Interviewer: The target is a HalOD1 output domain-containing protein from Haloarculaceae, possibly just one domain of it: MASESSRTPGGASGLDRADPGDVIEDVAQVEDGRTLYIAHHDVEEDGLTVTLSLALAAAADSSPTEFLPRFQEYVDPDALDRMFRPQPNGDLRKGGPFQLSIEEYDVEIFNTGRIEIRE

The starting binder is a nanobody: QVQLQESGGGLVQPGGSLRLSCAASGRVSSSNFMSWFRQAPGKEREFVAVAQQIGNLRFYADSVQGRFTVSRDDAKNTVYLQMNSLKPEDTAVYYCAIGDEFLEEEDYDYWGQGTQVTVSS

Co-folded model of the target and the binder:
């Protein structure tokens, strides 16, 4: 029996209406033959996973609402968003880049807000 | 109900390498965060590295980025820390920890007893 797809919350309406290509700042071919997609998240705003999901959807030539369930199989979006919020003392977390693999994509996220996706 | 045992610490010269292991007894899932922290004499315990097997998630403190590599073997319930290009500043007791989140020290529910790493000429 197929599960209902009602898990897309109303709070994801920005994701539904955003154009994935709008978040991609650059596309390049790197030395190993893979494609590098570059996006930036404004670290003064919440919602890094919205930007990341849009960038991944663009790299995959897919809609953001179709990609979000696949993304969630690899990482808790709320935990990732909390990682890139300022700490209680106002400072951004030091360290990184944050590294993970989502399907065929290797993702690096820097505390500057830079996102690198290699397919 | 989860117990952690670190091993692999020791004395090493600057520029040397060590590999730490942390074996967990009890139930550990691929979604748990397994982390390394360290505490030098007179200092607060500080985060070093975290791994989550699902999504092959890795994150490192600035002070160790490029020199340390964290990895997991979920079949053995073990997390490793490969430490290369060691510096005297890396001297500390290294602790393994497991939790459901990875943001703060208090997010980790289970801790090992620690293993001493000393980097000295």
């Amino acid at each position: 029996m197929a599960s209902e797809s009602s898990r897309t919350p109303g709070g994801a309406s920005g994701l539904d209406r955003a154009d994935p290509g709008d978040v991609i700042e650059d596309v390049a071919q790197v030395e190993d033959g893979r494609t590098l997609y570059i996006a930036h998240h404004d670290v003064e705003e919440d919602g890094l996973t919205v930007t990341l999901s849009l960038a991944l959807a663009a790299a995959a030539d897919s809609s953001p609402t179709e990609f979000l369930p696949r993304f969630q199989e690899y990482v808790d979006p709320d935990a990732l968003d909390r990682m890139f919020r300022p700490q209680p003392n106002g400072d951004l977390r030091k360290g990184g880049p944050f590294q993970l693999s989502i399907e065929e994509y290797d993702v690096e996220i820097f505390n500057t807000g830079r996102i690198e996706i290699r397919e | 109900q989860v117990q952690l045992q670190e091993s692999g610490g020791g004395l090493v010269q600057p520029g040397g390498s060590l590999r730490l292991s942390c074996a967990a007894s009890g139930r550990v899932s691929s979604s748990n965060f397994m982390s390394w922290f360290r505490q030098a004499p007179g200092k607060e315990r500080e985060f070093v590295a975290v791994a989550q097997q699902i999504g092959n998630l890795r994150f490192y403190a600035d002070s160790v980025q490029g020199r340390f590599t964290v990895s997991r073997d979920d079949a053995k319930n073990t997390v490793y820390l490969q430490m290369n290009s060691l510096k005297p500043e890396d001297t500390a007791v290294y602790y393994c920890a497991i939790g459901d989140e990875f943001l703060e020290e208090e997010d980790y529910d289970y801790w090992g007893q620690g293993t001493q790493v000393t980097v000295s000429s």

How does it sit?

Designer: Its CDR2 runs along a target strand, with binder G55, R58 and Y60 making backbone hydrogen bonds to target S101, Q99 and G96. In CDR3, F102 and L103 lie against target M83, while E101 and E104 form salt bridges with target R82 and R93. Numbering is sequential along each chain, not by an antibody scheme. All structures and binding effects here come from prediction rather than laboratory measurement.

Interviewer: With the start as our reference, consider N56Y+F102Y in the binder. N56, in CDR2, grazes target Q99, L100 and S101, and F102 rests on target M83 and F98. Worth it?

Designer: Probably not; binding is predicted to fall. Y56 leans on target S101, while Y102 keeps M83 but trades F98 for R93. A hydroxyl may suit that greasy patch poorly, though this design cannot separate the two mutations.

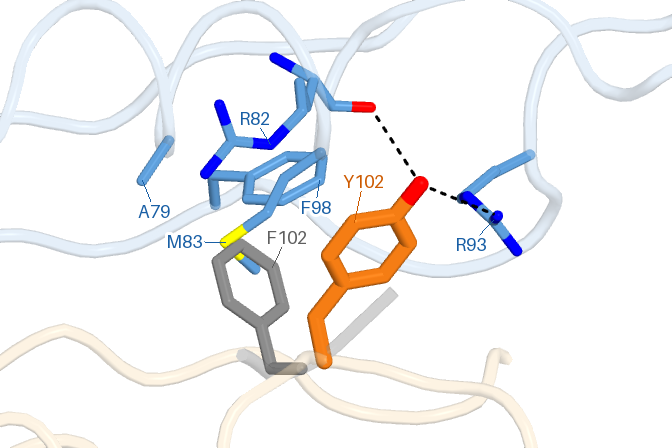
F102Y beside target R82, M83, R93 and F98, with the old side chain gray, the new one orange and the target blue. The close-ups each come from a single predicted structure, whose polar contacts are dashed; the text goes by what most predictions agree on, which may be fewer bonds.

Interviewer: L57, in CDR2, lies against target F98. Describe the change in affinity from L57P.

Designer: Predicted affinity falls. Proline touches target F98 and L100, so lost contacts don't explain it. Its ring may strain the backbone where CDR2 follows the strand.

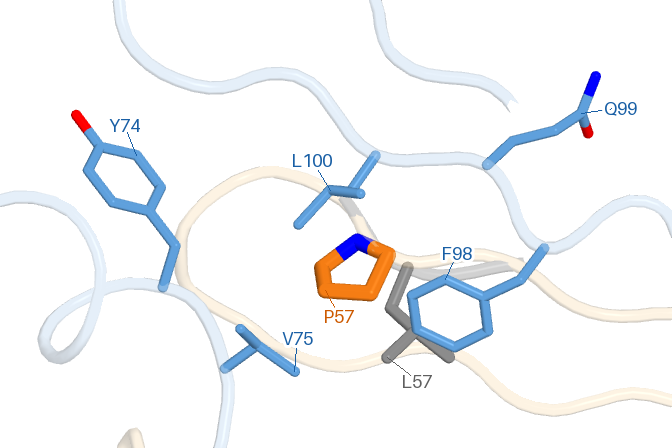
L57P with target F98, Q99 and L100.

Interviewer: In CDR2, I54 touches target Y74, and R58 pairs its backbone with target Q99. Could I54V+R58P cost the binder some grip?

Designer: Yes, the predicted grip loosens sharply, and no reliable pose emerges. Proline lacks the amide hydrogen used in strand pairing, a plausible cause, although I54V may contribute.

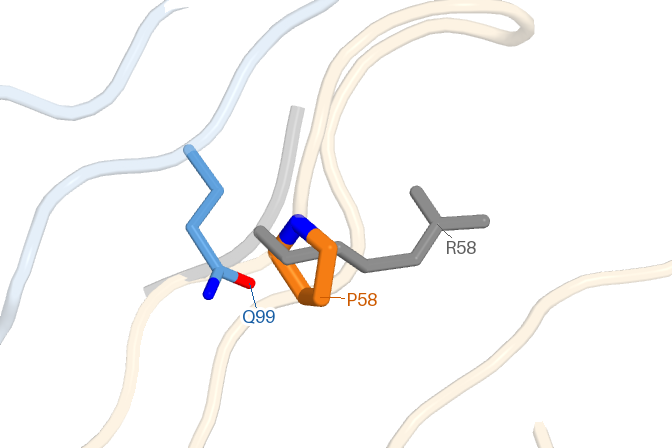
R58P near target Q99, overlaid on the reference pose.

Interviewer: Binder E101 has that salt bridge to target R82. Up, down or flat after E101Y?

Designer: Down, in the prediction, with the binder's placement uncertain. Tyrosine cannot form the salt bridge, but its bulk could equally be the trouble.

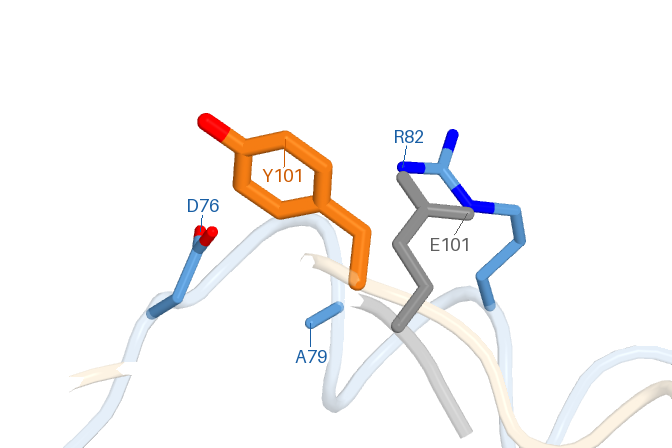
E101Y with target D76, A79 and R82.

Interviewer: G55 bonds to the backbone of target S101, and N56 only brushes the strand. Which way does affinity move with G55A+N56H?

Designer: Nowhere much, as modelled. A55 keeps the bond and adds contact with target Y74 and L100, while H56 rests on S101. There seems to be room for a methyl at 55, without evident reward.

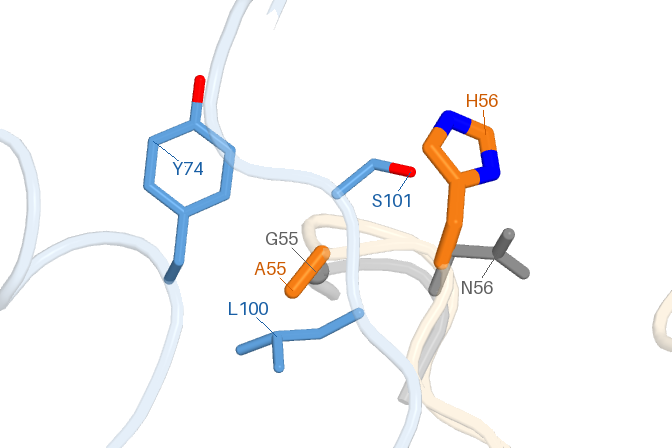
G55A+N56H with target Y74, L100 and S101.

Interviewer: What about G55P, at that same glycine bonded to target S101? Worth it?

Designer: Not for binding; no real change is expected. Proline nestles against target Y74, V75 and L100. The backbone bond to S101 passes to binder N56, which may explain the tolerance.

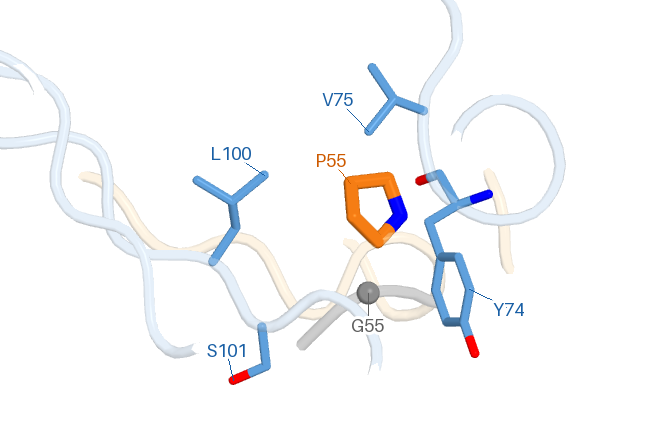
G55P with target Y74, V75, L100 and S101.

Interviewer: In CDR2, Q52 hardly reaches target Y74, while F59 covers target M83, G95, G96 and F98. What does Q52R+F59Y do to affinity?

Designer: Predicted affinity rises, and this design becomes the reference. R52 hydrogen-bonds to the backbone of target Y74. Y59 keeps the ring's contacts and bonds to the backbone of target G95. Either new bond could help, and the gain comes despite binder E101 losing its salt bridge.

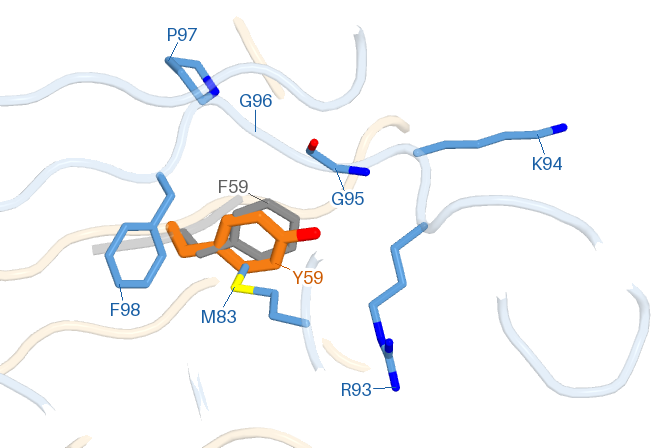
F59Y with target M83, G95, G96 and F98.

Interviewer: G55 and R58 pair with target S101 and Q99, and R58 also leans on Q99. Could G55Y+R58N weaken the hold?

Designer: Yes, it is predicted to weaken greatly, leaving no dependable pose. Tyrosine may overfill a space that accepts alanine and proline, but the asparagine could also be responsible.

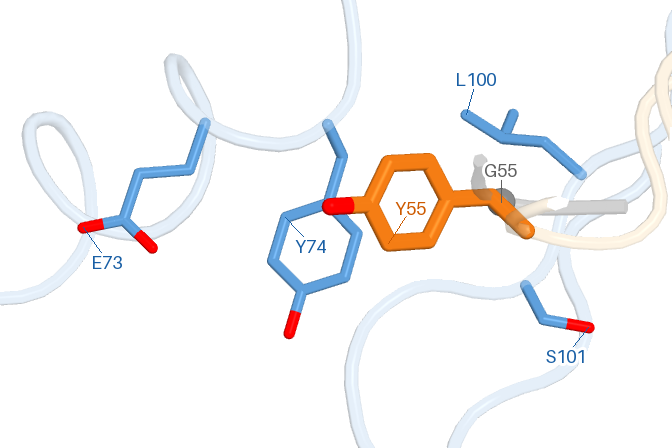
G55Y with target E73, Y74, L100 and S101.

Interviewer: R52 bonds to target Y74, and R58 lies along target Q99. Up, down or flat after R52T+R58Y?

Designer: Far down, by prediction, with no convincing placement. Threonine is probably too short to reach the Y74 backbone. Still, the start docks without that bond, so tyrosine at 58 may matter too.

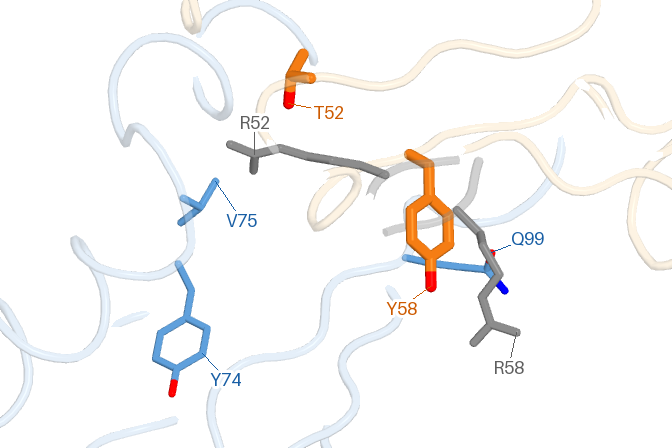
R52T+R58Y with target Y74, V75 and Q99.

Interviewer: R58 pairs with target Q99, and Y59 bonds to target G95 while covering M83 and F98. Where does affinity go with R58P+Y59F?

Designer: Steeply downward in the model, and the pose is unresolved. Phenylalanine at 59 is compatible with docking in the starting design, so suspicion again falls on proline interrupting the strand pairing.

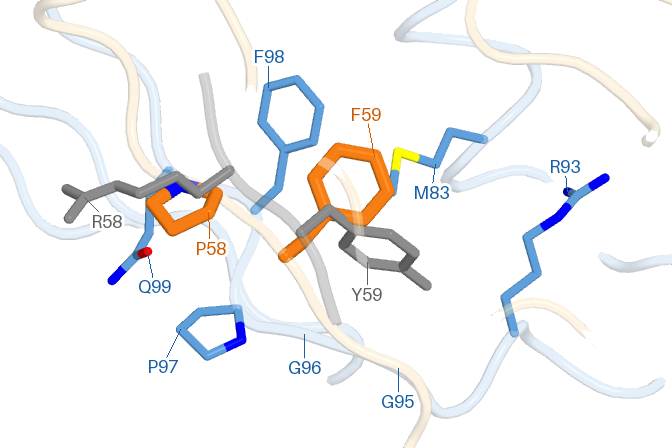
R58P+Y59F overlaid on the reference pose, with target M83, G95, F98 and Q99.

Interviewer: L57 now touches both target F98 and L100. Is L57F worth making?

Designer: Probably not; a large loss of binding is predicted, with no trustworthy pose. The aromatic ring may be too bulky. Since proline also falls short, leucine's shape seems to matter beyond its greasiness.

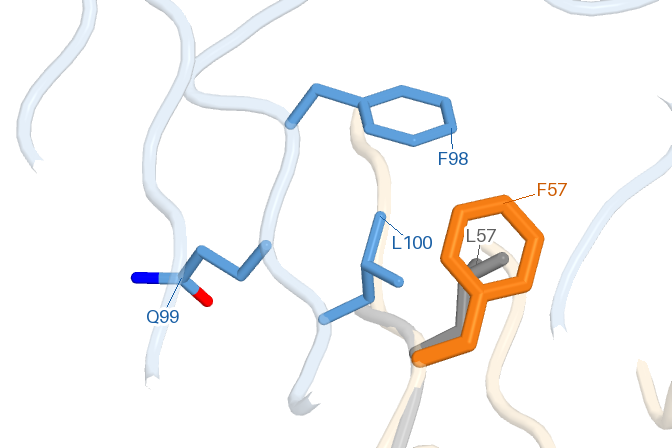
L57F with target F98, Q99 and L100.

Interviewer: In CDR3, L103 rests on R82 and M83 of a target helix. How does affinity change with L103V?

Designer: Predicted affinity rises, making this the reference. Valine keeps both contacts and adds target A79, which binder F102 now reaches too. The shorter side chain probably lets the loop settle closer to the helix.

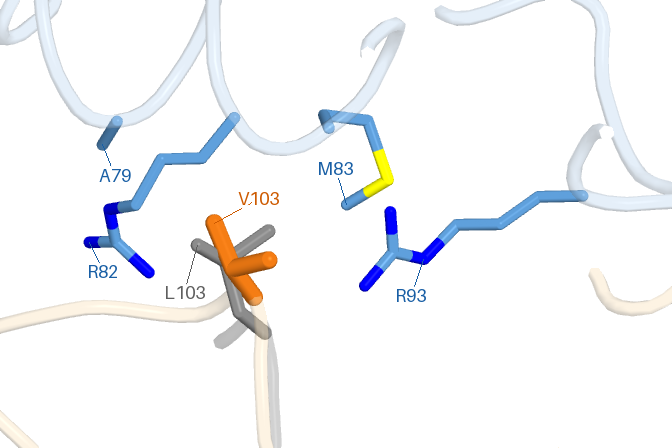
L103V with target A79, R82 and M83.

Interviewer: R58 runs alongside target Q99, and Y59 sits on target M83, G95, G96 and F98. Could R58L+Y59W cost some grip?

Designer: No, the predicted grip stays about as before. Leucine preserves the backbone bond and packing with target Q99, suggesting that arginine's charge is dispensable here. Tryptophan keeps target M83 and F98, exchanging the glycines for R93. The reference stays.

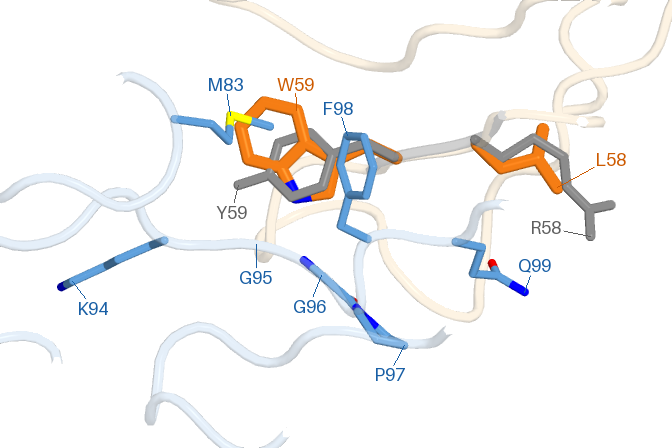
R58L+Y59W with target M83, G95, G96, F98 and Q99.

Interviewer: V103 sits against target A79, R82 and M83. Up, down or flat after V103D?

Designer: Sharply down, as computed. Aspartate forms a salt bridge with target R82 and a backbone hydrogen bond to R93, and binder E101 regains its bridge. But valine's packing is gone, and the charge pairs apparently cannot replace it.

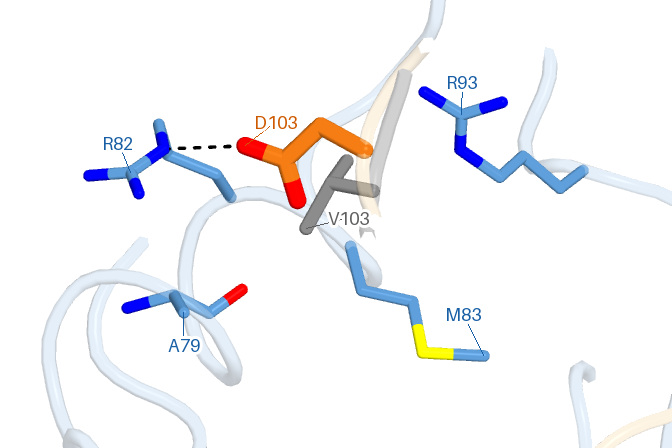
V103D with target A79, R82, M83 and R93.

Interviewer: And with V103F, replacing the same valine on target A79, R82 and M83, which way does affinity move?

Designer: Downward, the prediction says. Phenylalanine holds only target M83. Taken with leucine and aspartate, this suggests a site suited to something small and nonpolar.

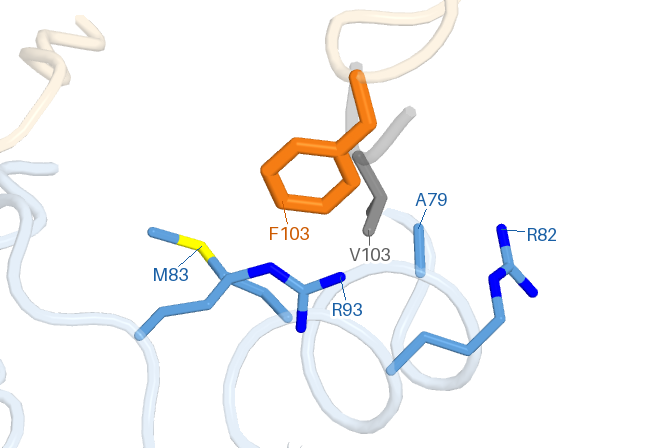
V103F with target A79, R82 and M83.

Interviewer: D107, further along CDR3, just skims target R82. Is D107G worthwhile?

Designer: Not for binding; little change is expected. Glycine makes no lasting contact with the target, and the aspartate was probably too peripheral to contribute much.

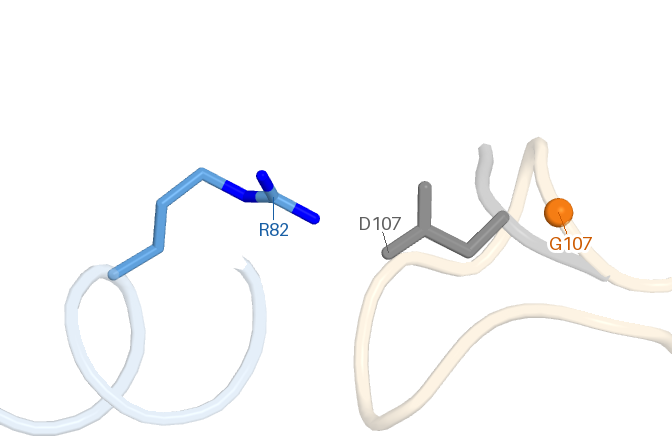
D107G near target R82.

Interviewer: F102 now lies among target V75, A79, M83 and F98. Describe the effect of F102Y alone.

Designer: Predicted affinity falls a long way. Tyrosine keeps most of those neighbors but loses target V75, and binder V103 comes away from A79 and R82. The hydroxyl is probably unwelcome in this nonpolar pocket, consistent with the earlier design carrying it.

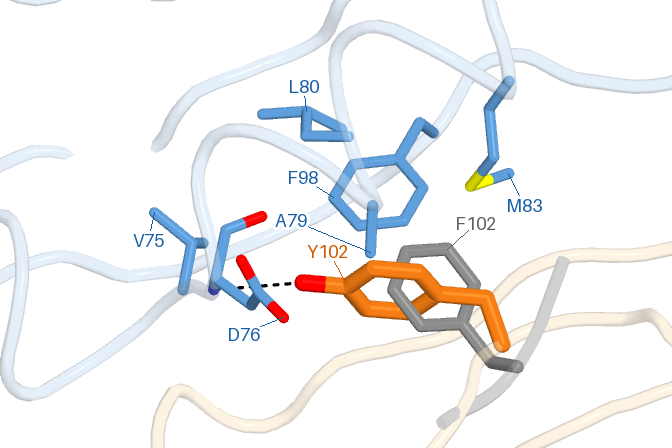
F102Y with target V75, A79, M83 and F98.

Interviewer: Could F102W, in that pocket of target V75, A79, M83 and F98, loosen the grip?

Designer: No, the modelled grip tightens, and this becomes the reference. Tryptophan keeps target M83 and F98 and reaches L80 in place of V75 and A79. Its larger, mostly nonpolar ring may fill the pocket better. Binder R58 also gains a hydrogen bond to target Q99, while E104 loses its salt bridge.

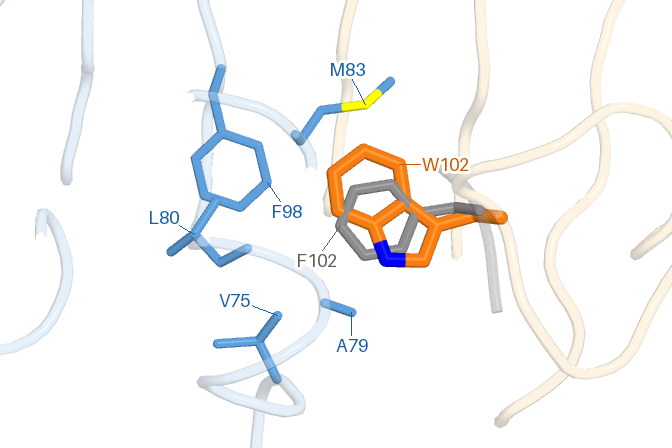
F102W with target V75, A79, L80, M83 and F98.

Interviewer: R58 bonds to and leans on target Q99, while binder E101 sits near the similarly charged target D76. Up, down or flat after R58A+E101R?

Designer: Predicted to go far down, with no credible pose. Reversing the charge could in principle relieve repulsion, but arginine may fit poorly there, or alanine may give up too much contact with Q99. The two effects cannot be separated.

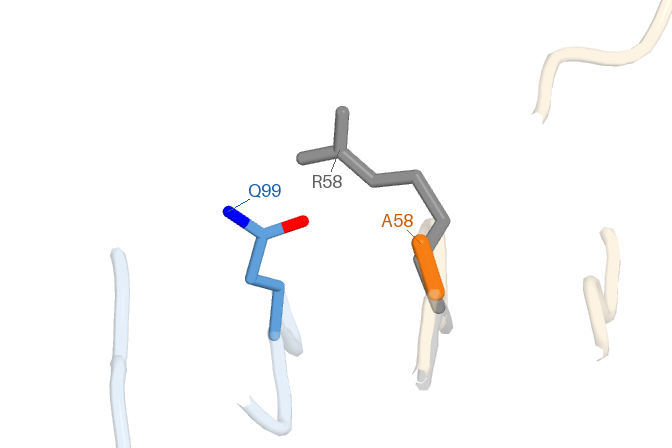
R58A near target Q99, overlaid on the reference pose.

Interviewer: Which design comes out best overall?

Designer: The one carrying Q52R+F59Y+F102W+L103V. It has a confidently modelled interface and is predicted to bind far better than the start: QVQLQESGGGLVQPGGSLRLSCAASGRVSSSNFMSWFRQAPGKEREFVAVARQIGNLRYYADSVQGRFTVSRDDAKNTVYLQMNSLKPEDTAVYYCAIGDEWVEEEDYDYWGQGTQVTVSS

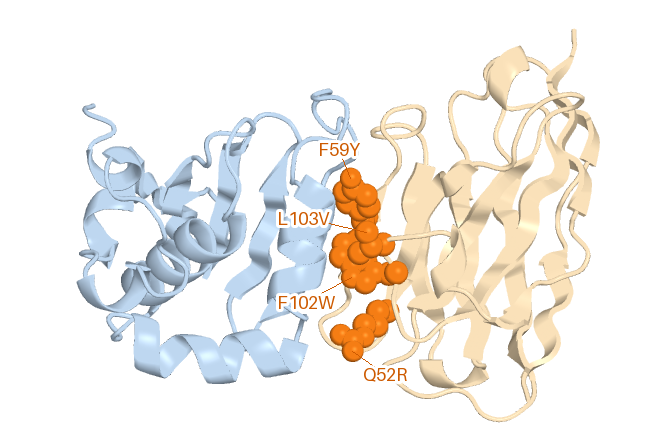
The final complex, with the target pale blue, the binder pale orange and side chains that differ from the start as orange spheres.

Interviewer: So what does this target want from a binder?

Designer: The predictions favor an intact backbone pairing, with binder G55, R58 and Y60 meeting target S101, Q99 and G96. Position 55 tolerates alanine or proline, 57 prefers leucine, and 58 accommodates arginine or leucine. An aromatic at 59 covers target M83 and F98, and arginine at 52 reaches the Y74 backbone, though its benefit is seen only together with Y59.

In CDR3, they favor tryptophan at 102 against target L80, M83 and F98, and a compact valine at 103 against A79, R82 and M83. They disfavor proline or phenylalanine at 57, tyrosine at 101 or 102, and aspartate or phenylalanine at 103. Proline at 58 is suspect, though it never appears alone. Overall, the predictions reward well-fitted nonpolar packing beside the paired strand more than added salt bridges.